# Side-chain substitutions in a minibinder directed at LptE

The target, the LPS-assembly lipoprotein LptE from Xanthomonadaceae, has the sequence: MTLRSLLKRAIPVALALTLTACGFHLRSALVLPPDLGPVRVVSVDRYSPLAESLAQALTRAGAVPATERTTDATVLDLMAEQWGDRPISLDELGRAQEYSLRYAVTFELRRPDGTAIVPRQTIELARDYVSNPVQAIGTEGEREILQGEMRREMVASVLRRLDAVARHATAAAAAAPTEVTPPPTSDTTTP

The starting design, a minibinder of 63 residues, has the sequence: DEKYRGHIYVYLYDENGKLISSEKMPLTELLSKKEMEEVREEYREYYEEDGYKNIKIELRQYD

Computed backbone of the complex, before any changes:
Amino acid sequence: MTLRSLLKRAIPVALALTLTACGFHLRSALVLPPDLGPVRVVSVDRYSPLAESLAQALTRAGAVPATERTTDATVLDLMAEQWGDRPISLDELGRAQEYSLRYAVTFELRRPDGTAIVPRQTIELARDYVSNPVQAIGTEGEREILQGEMRREMVASVLRRLDAVARHATAAAAAAPTEVTPPPTSDTTTP
Amino acid sequence: DEKYRGHIYVYLYDENGKLISSEKMPLTELLSKKEMEEVREEYREYYEEDGYKNIKIELRQYD
């Protein structure tokens, strides 16, 4: 047995693991705004896959999902969700060869009292895909896969906006002068 | 009412320099020069954490 032989094999494996770990580490940085309480995702489309994916992603990020019994939920309101294709190149017959698939979502995050934590805003994504006029079935499958990927990216983009608001709010609170407020006096008798 | 003070543009490229994805988001408040640099680095980190290597972040303000 030789320690040098084990060390020679361990170095390449360790380098591969560090490269993987760098990418994996980056996904754990998102932070939700504090004190959200239960969160409900609503959409103009009752069966929105984006709304479902956002609800799941919020729960994974630490949000408490609202139920039908929840009366004071914070609302992530998906006010618009739009897909569109634009041709960006043509073949010799004037048929589209590449398309830009565009995805726009307008949303707002509101407290139960109606005030905005994240004001109404639109995020727009665009990605290109190749159209093969001879193999239209393969092109449709590629577009569907790309839509799924862009929906997941939109979920990430919305969460990044929430994280950005949370980070700004936390920094502002840390910079504010400390102010002593007397605790409220309670005269409530517990049964 | 939406009040946009600018936009954040994100451009993602493959290893050959081809644009593969773009993103546009609003800015709702004016940023100082220092704050713009902080936002640019924050957004770069977001995409680096997702494994993207060729990232361009552009901020445009209307002041």

The site on the target comprises a strand from Gln121 to Arg127, a helix face from Glu153 to His168, and loop residues around Ser28 and Arg120. The binder's second strand pairs with the target strand through backbone hydrogen bonds, while the binder's helix lies against the target helix. All structures and binding effects described here come from computation, and none has been measured. Each trial modifies the best design so far, called the template, and is compared with it.

Trial 1. The substitutions E23K, E45L and Y47H together make predicted affinity much lower. In the template, binder Glu23 sits on the second strand, rests against target Ile123 and Leu125, and hydrogen-bonds to Ser157. On the binder's helix, Tyr47 bonds to target Arg160, while Glu45 has no lasting contact. The variant cannot be placed reliably. A lysine near the arginine-rich target helix may be unfavorable, but the three effects cannot be separated.

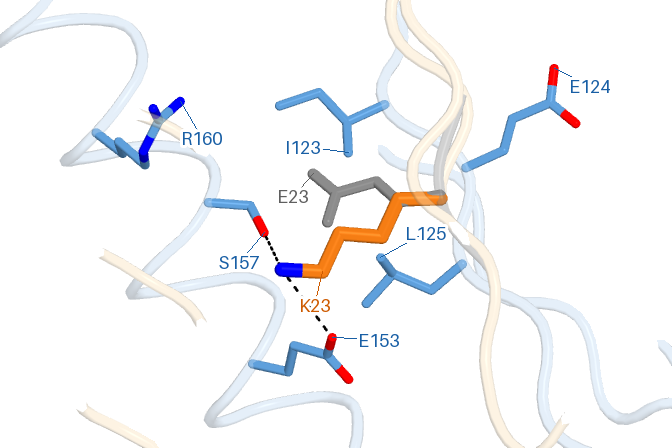
E23K beside target Leu125, Ser157 and Arg160, with the old side chain in gray, the new one in orange and target residues in blue. Each close-up shows one of several predicted models, with close polar atoms joined by dashes; a bond that most other predictions lack is treated as absent in the text.

Trial 2. With S21W and E48V, the design scores below the template. Binder Ser21, on the second strand, only grazes the target, whereas tryptophan lies against target Leu125, Arg127, Met150 and Glu153. Helix position 48 makes no stable contact in either form. The added contacts do not explain the decline; the indole may be too bulky, or valine may weaken the binder's helix.

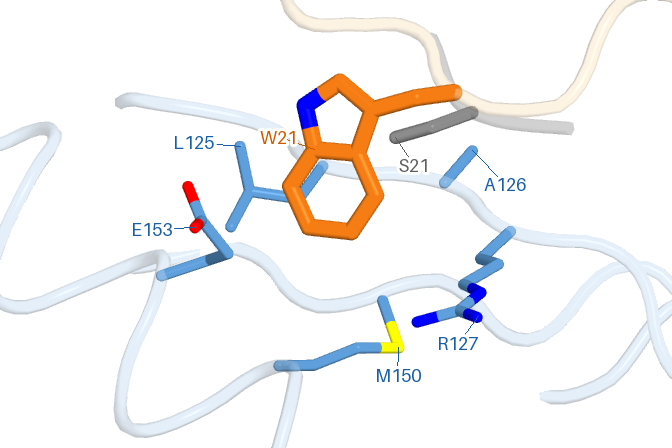
S21W with target Leu125, Arg127, Met150 and Glu153.

Trial 3. Y43F alone is expected to hurt binding greatly. Tyr43, on the binder's helix, hydrogen-bonds to target Arg161, and the variant has no dependable binding geometry. Because phenylalanine keeps the ring and lacks only the hydroxyl, that hydrogen bond is probably important.

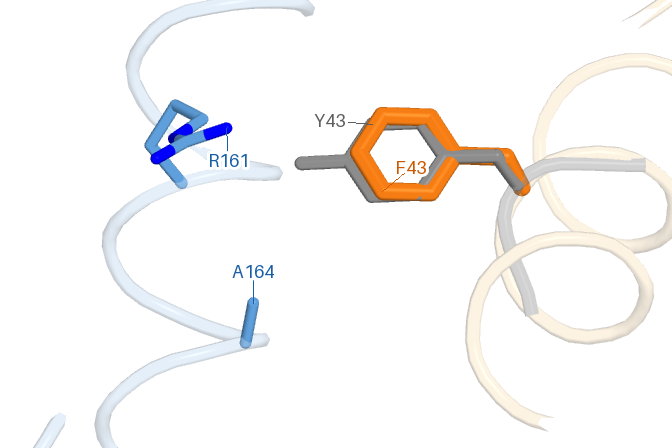
Y43F, overlaid on the template's pose, near target Arg161 and Ala164.

Trial 4. For E23R, predicted affinity is far lower. The model no longer settles on a bound arrangement. Arginine removes the carboxylate with which binder Glu23 engages target Ser157 and brings positive charge toward target Arg160, and either change could account for the loss.

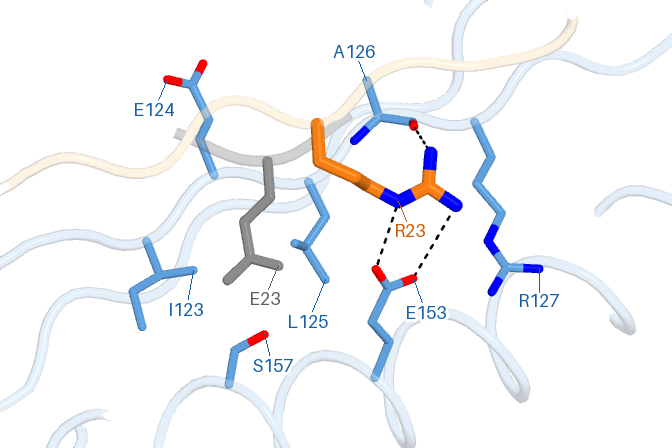
E23R with target Ile123, Leu125, Glu153 and Ser157.

Trial 5. The single substitution S21L scores far above the template. Where serine hardly reaches the target, leucine packs against target Arg127 and Glu153, and binder Glu23 gains a salt bridge to target Arg160. That bridge also appears in trial 2, so the likelier explanation is that a medium-sized side chain fills the gap between the target's strand and helix. This design becomes the template.

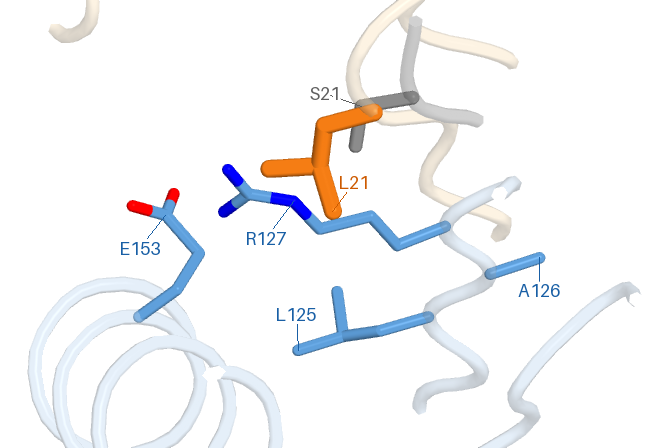
S21L with target Leu125, Arg127 and Glu153.

Trial 6. Combining E23A, E42K and Y52M is expected to hurt substantially. In the template, binder Glu23 engages target Ser157 and Arg160, helix residue Glu42 pairs with target Arg167, and loop residue Tyr52 hydrogen-bonds to target Glu153. The new side chains cannot reproduce these polar interactions, which may be why the variant's placement is uncertain.

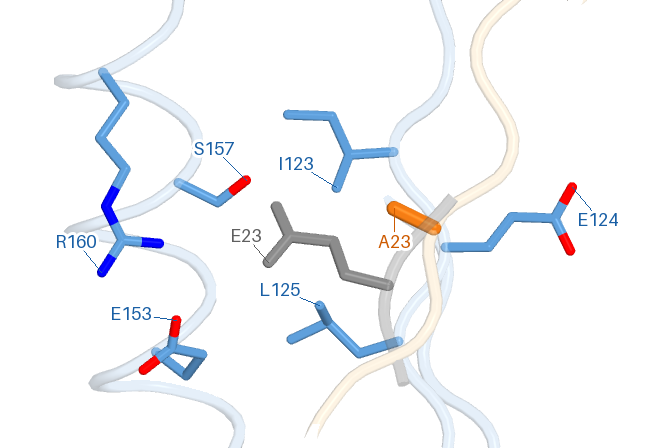
E23A, overlaid on the template's pose, near target Leu125, Ser157 and Arg160.

Trial 7. The pair D50E and Y52M scores far below the template, and no trustworthy complex emerges. Asp50, on the binder's helix, forms a salt bridge with target Arg160 close to the like-charged Glu153. Glutamate keeps the charge but extends its reach, while methionine gives up the bond from binder Tyr52 to target Glu153. Either could be responsible.

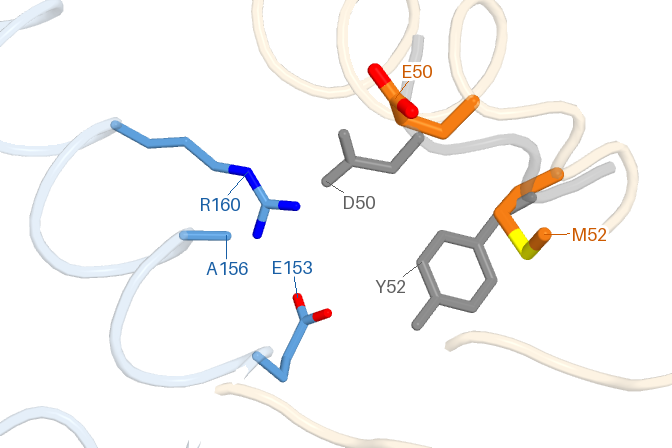
D50E and Y52M, overlaid on the template's pose, near target Glu153, Ala156 and Arg160.

Trial 8. L21Q with K24I leaves predicted affinity essentially unchanged, and the template is retained. Binder Gln21 still lies against target Arg127 and adds a hydrogen bond to it, though it loses contact with Glu153. Binder Ile24 keeps the backbone bond to target Glu124 without the lysine's side-chain packing. Unless the effects cancel, position 21 seems to need suitable size more than hydrophobicity.

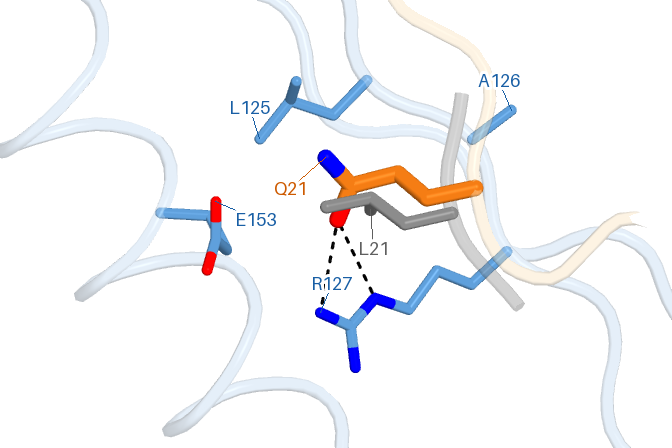
L21Q with target Arg127 and Glu153.

Trial 9. When E2L, Y43L and Y46L are made together, predicted affinity is much lower. Binder Tyr46 lies across target Leu30, Arg160 and Asp163, hydrogen-bonding to Asp163 and to the target helix backbone; leucine retains only the packing against Arg160. Binder Leu43 loses the bond to target Arg161, and loop residue Leu2 trades a salt bridge with target Arg120 for contact with Pro119. The binder shifts, plausibly because these polar anchors are gone.

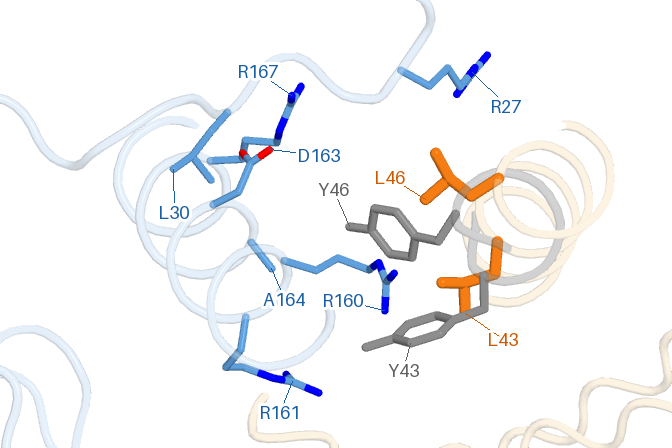
Y46L and Y43L with target Leu30, Arg160, Arg161 and Asp163.

Trial 10. I8D together with Y43G is expected to hurt severely, and the variant has no well-defined position on the target. Glycine removes the binder side chain that bonds to target Arg161 and tends to destabilize helices. Ile8, on the binder's first strand, merely brushes that arginine, so any harm from aspartate there may act through the fold.

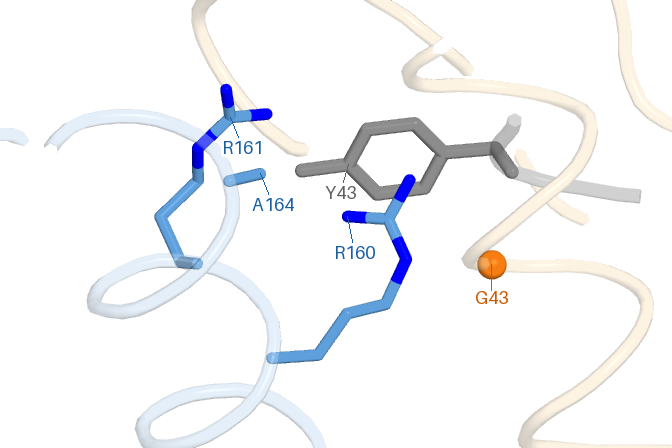
Y43G with target Arg160, Arg161 and Ala164.

Trial 11. A design carrying E23M, K24H and M25Q scores far below the template. These consecutive strand residues change the binder's contacts with target Ser157, Glu124 and Ile123, respectively, and the resulting complex is not predicted with confidence. Losing the Glu23 carboxylate is a plausible cause, as is replacing the nonpolar Met25 with an amide.

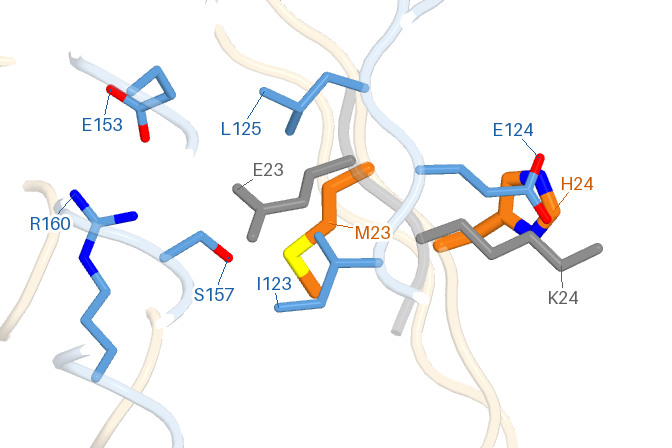
E23M and K24H, overlaid on the template's pose, near target Glu124, Leu125 and Ser157.

Trial 12. With E23L as the only substitution, predicted affinity is far lower. Leucine preserves the packing against target Leu125 but cannot bond to Ser157 or Arg160. Binder Tyr43 and Tyr46 also lose their hydrogen bonds to target Arg161 and Asp163. The carboxylate therefore appears to help hold the wider interface in register, which packing alone does not do.

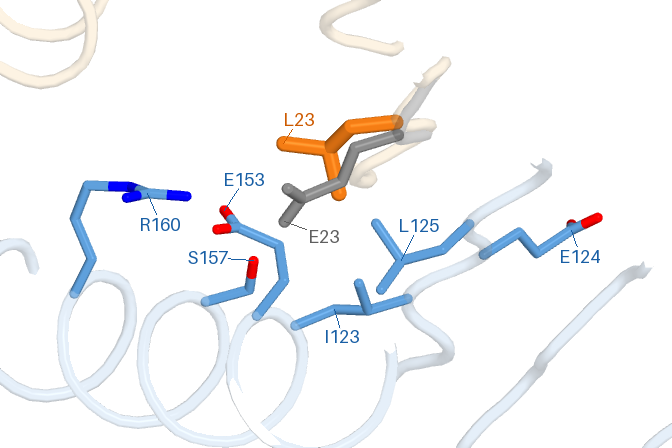
E23L with target Leu125, Ser157 and Arg160.

Trial 13. The substitutions E42L and E49D, both on the binder's helix, are expected to help. Binder Glu42 pairs with target Arg167 but also lies near the like-charged Asp163; leucine instead packs against Ala164 and Arg167. Position 49 only skims the target loop around Ser28, before and after. The contacts suggest that nonpolar packing and relief of repulsion outweigh the lost salt bridge, although neither substitution is tested alone. Both are carried forward.

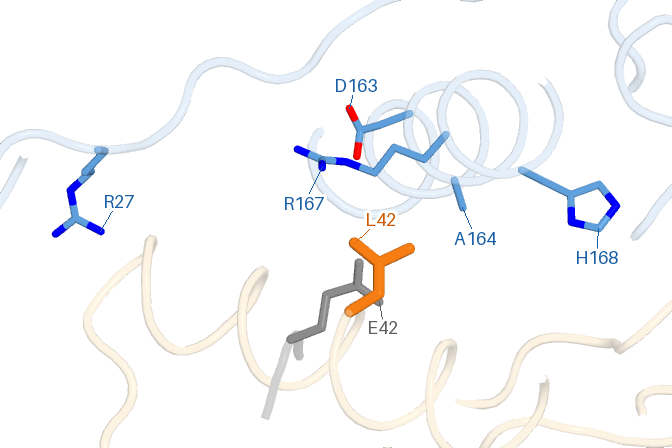
E42L with target Asp163, Ala164 and Arg167.

Trial 14. D49E with D50E scores below the template. Binder Glu49 reaches target Ser28 and hydrogen-bonds to it. Binder Glu50 keeps the salt bridge to target Arg160 but sits close to Glu153. Repulsion there may offset the new contact, though aspartate shows the same proximity in an earlier template, so the explanation is tentative.

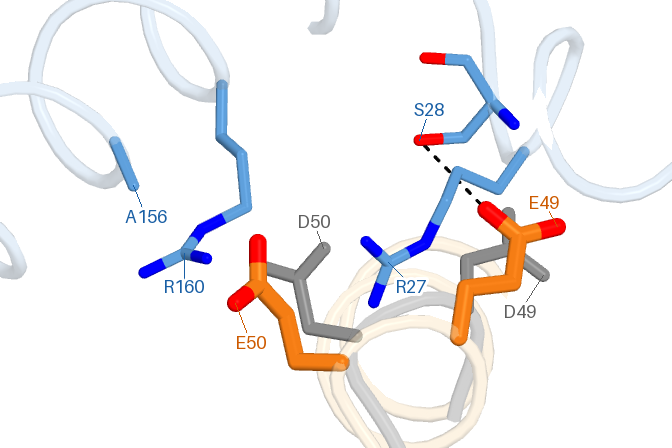
D49E and D50E with target Arg27, Ser28 and Arg160.

Trial 15. For I20L, E23K and E48A, predicted affinity is much lower, and no convincing docked structure results. Binder Ile20, on the second strand, has only marginal contact with the target, and Glu48 has none that persists. The charge reversal at binder position 23 is the likeliest cause, in keeping with trial 4.

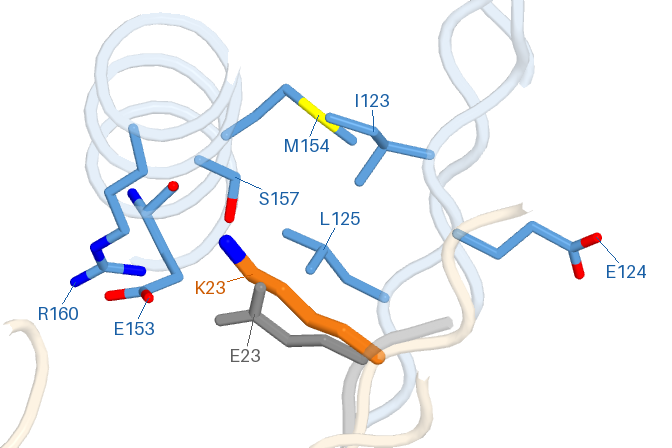
E23K, overlaid on the template's pose, near target Glu153, Ser157 and Arg160.

Trial 16. Introducing K24R, Y43W and Y46W is expected to hurt markedly. Binder Arg24 adds a salt bridge to target Glu124. Binder Trp43 rests on target Ala164, and Trp46 covers the same target residues as the tyrosine did, but the hydrogen bonds of both tyrosines disappear. Larger rings seem unable to compensate for the missing hydroxyls.

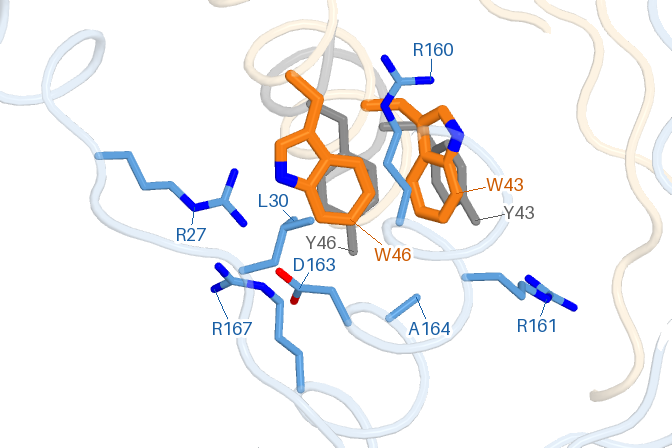
Y46W and Y43W with target Leu30, Arg160, Arg161, Asp163 and Ala164.

Trial 17. With I20L, V39M and D49E, predicted affinity is higher. On the binder's helix, Met39 reaches target Ala164, which valine does not, and Glu49 packs against target Ser28. Binder Leu20 remains peripheral. Binder Glu29 also gains a salt bridge to target Arg161 and contact with His168, while binder Pro26 loses its backbone bond to that arginine. The longer side chains may extend the interface, but the credit cannot be divided. All three substitutions enter the template.

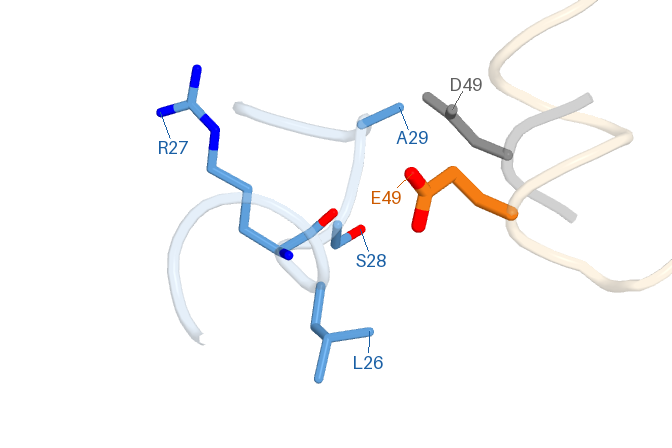
D49E with target Arg27, Ser28 and Ala29.

Trial 18. The combination E23D, E49Q and D50R scores far below the template, with its binding mode left unresolved. Aspartate at binder position 23 may be too short to reach target Ser157. Binder Arg50 replaces a salt-bridge partner of target Arg160 with a like charge, and Gln49 neutralizes the side chain beside target Ser28. Their individual costs are unknown.

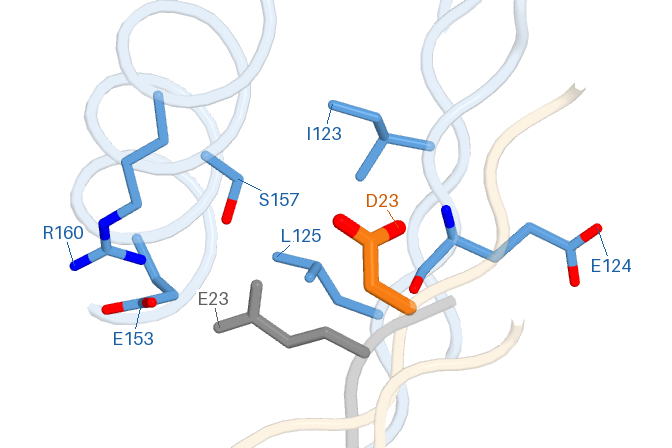
E23D, overlaid on the template's pose, near target Leu125, Ser157 and Arg160.

The best design overall is that of trial 17, with the sequence: DEKYRGHIYVYLYDENGKLLLSEKMPLTELLSKKEMEEMRELYREYYEEDGYKNIKIELRQYD

It differs from the starting design by I20L, S21L, V39M and E42L, position 49 having returned to glutamate. Its predicted affinity is much higher than that of the start, and its interface is modelled with confidence.

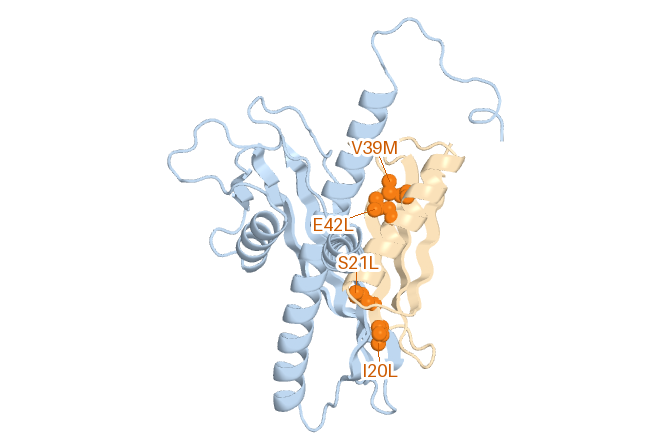
The final complex, with the target in pale blue, the binder in pale orange and side chains that differ from the start as orange spheres.

The predictions favor a binder that pairs its backbone with target Glu124 and Ala126 and offers specific polar partners to the target helix. The clearest requirements are glutamate at binder position 23, facing target Ser157, and tyrosine at 43, facing target Arg161. Binder Tyr46, Tyr47, Asp50 and Tyr52 complete the network around target Glu153, Arg160 and Asp163, although they are varied only in combination.

Around this center, the predictions favor a medium-sized side chain at binder position 21, either leucine or apparently glutamine, and they support nonpolar residues at 39 and 42 over target Ala164. Positions 24 and 49 appear more tolerant. They disfavor positive charge near target Arg160, the loss of the tyrosine hydroxyls, and the exchange of a well-placed polar group for hydrophobic bulk.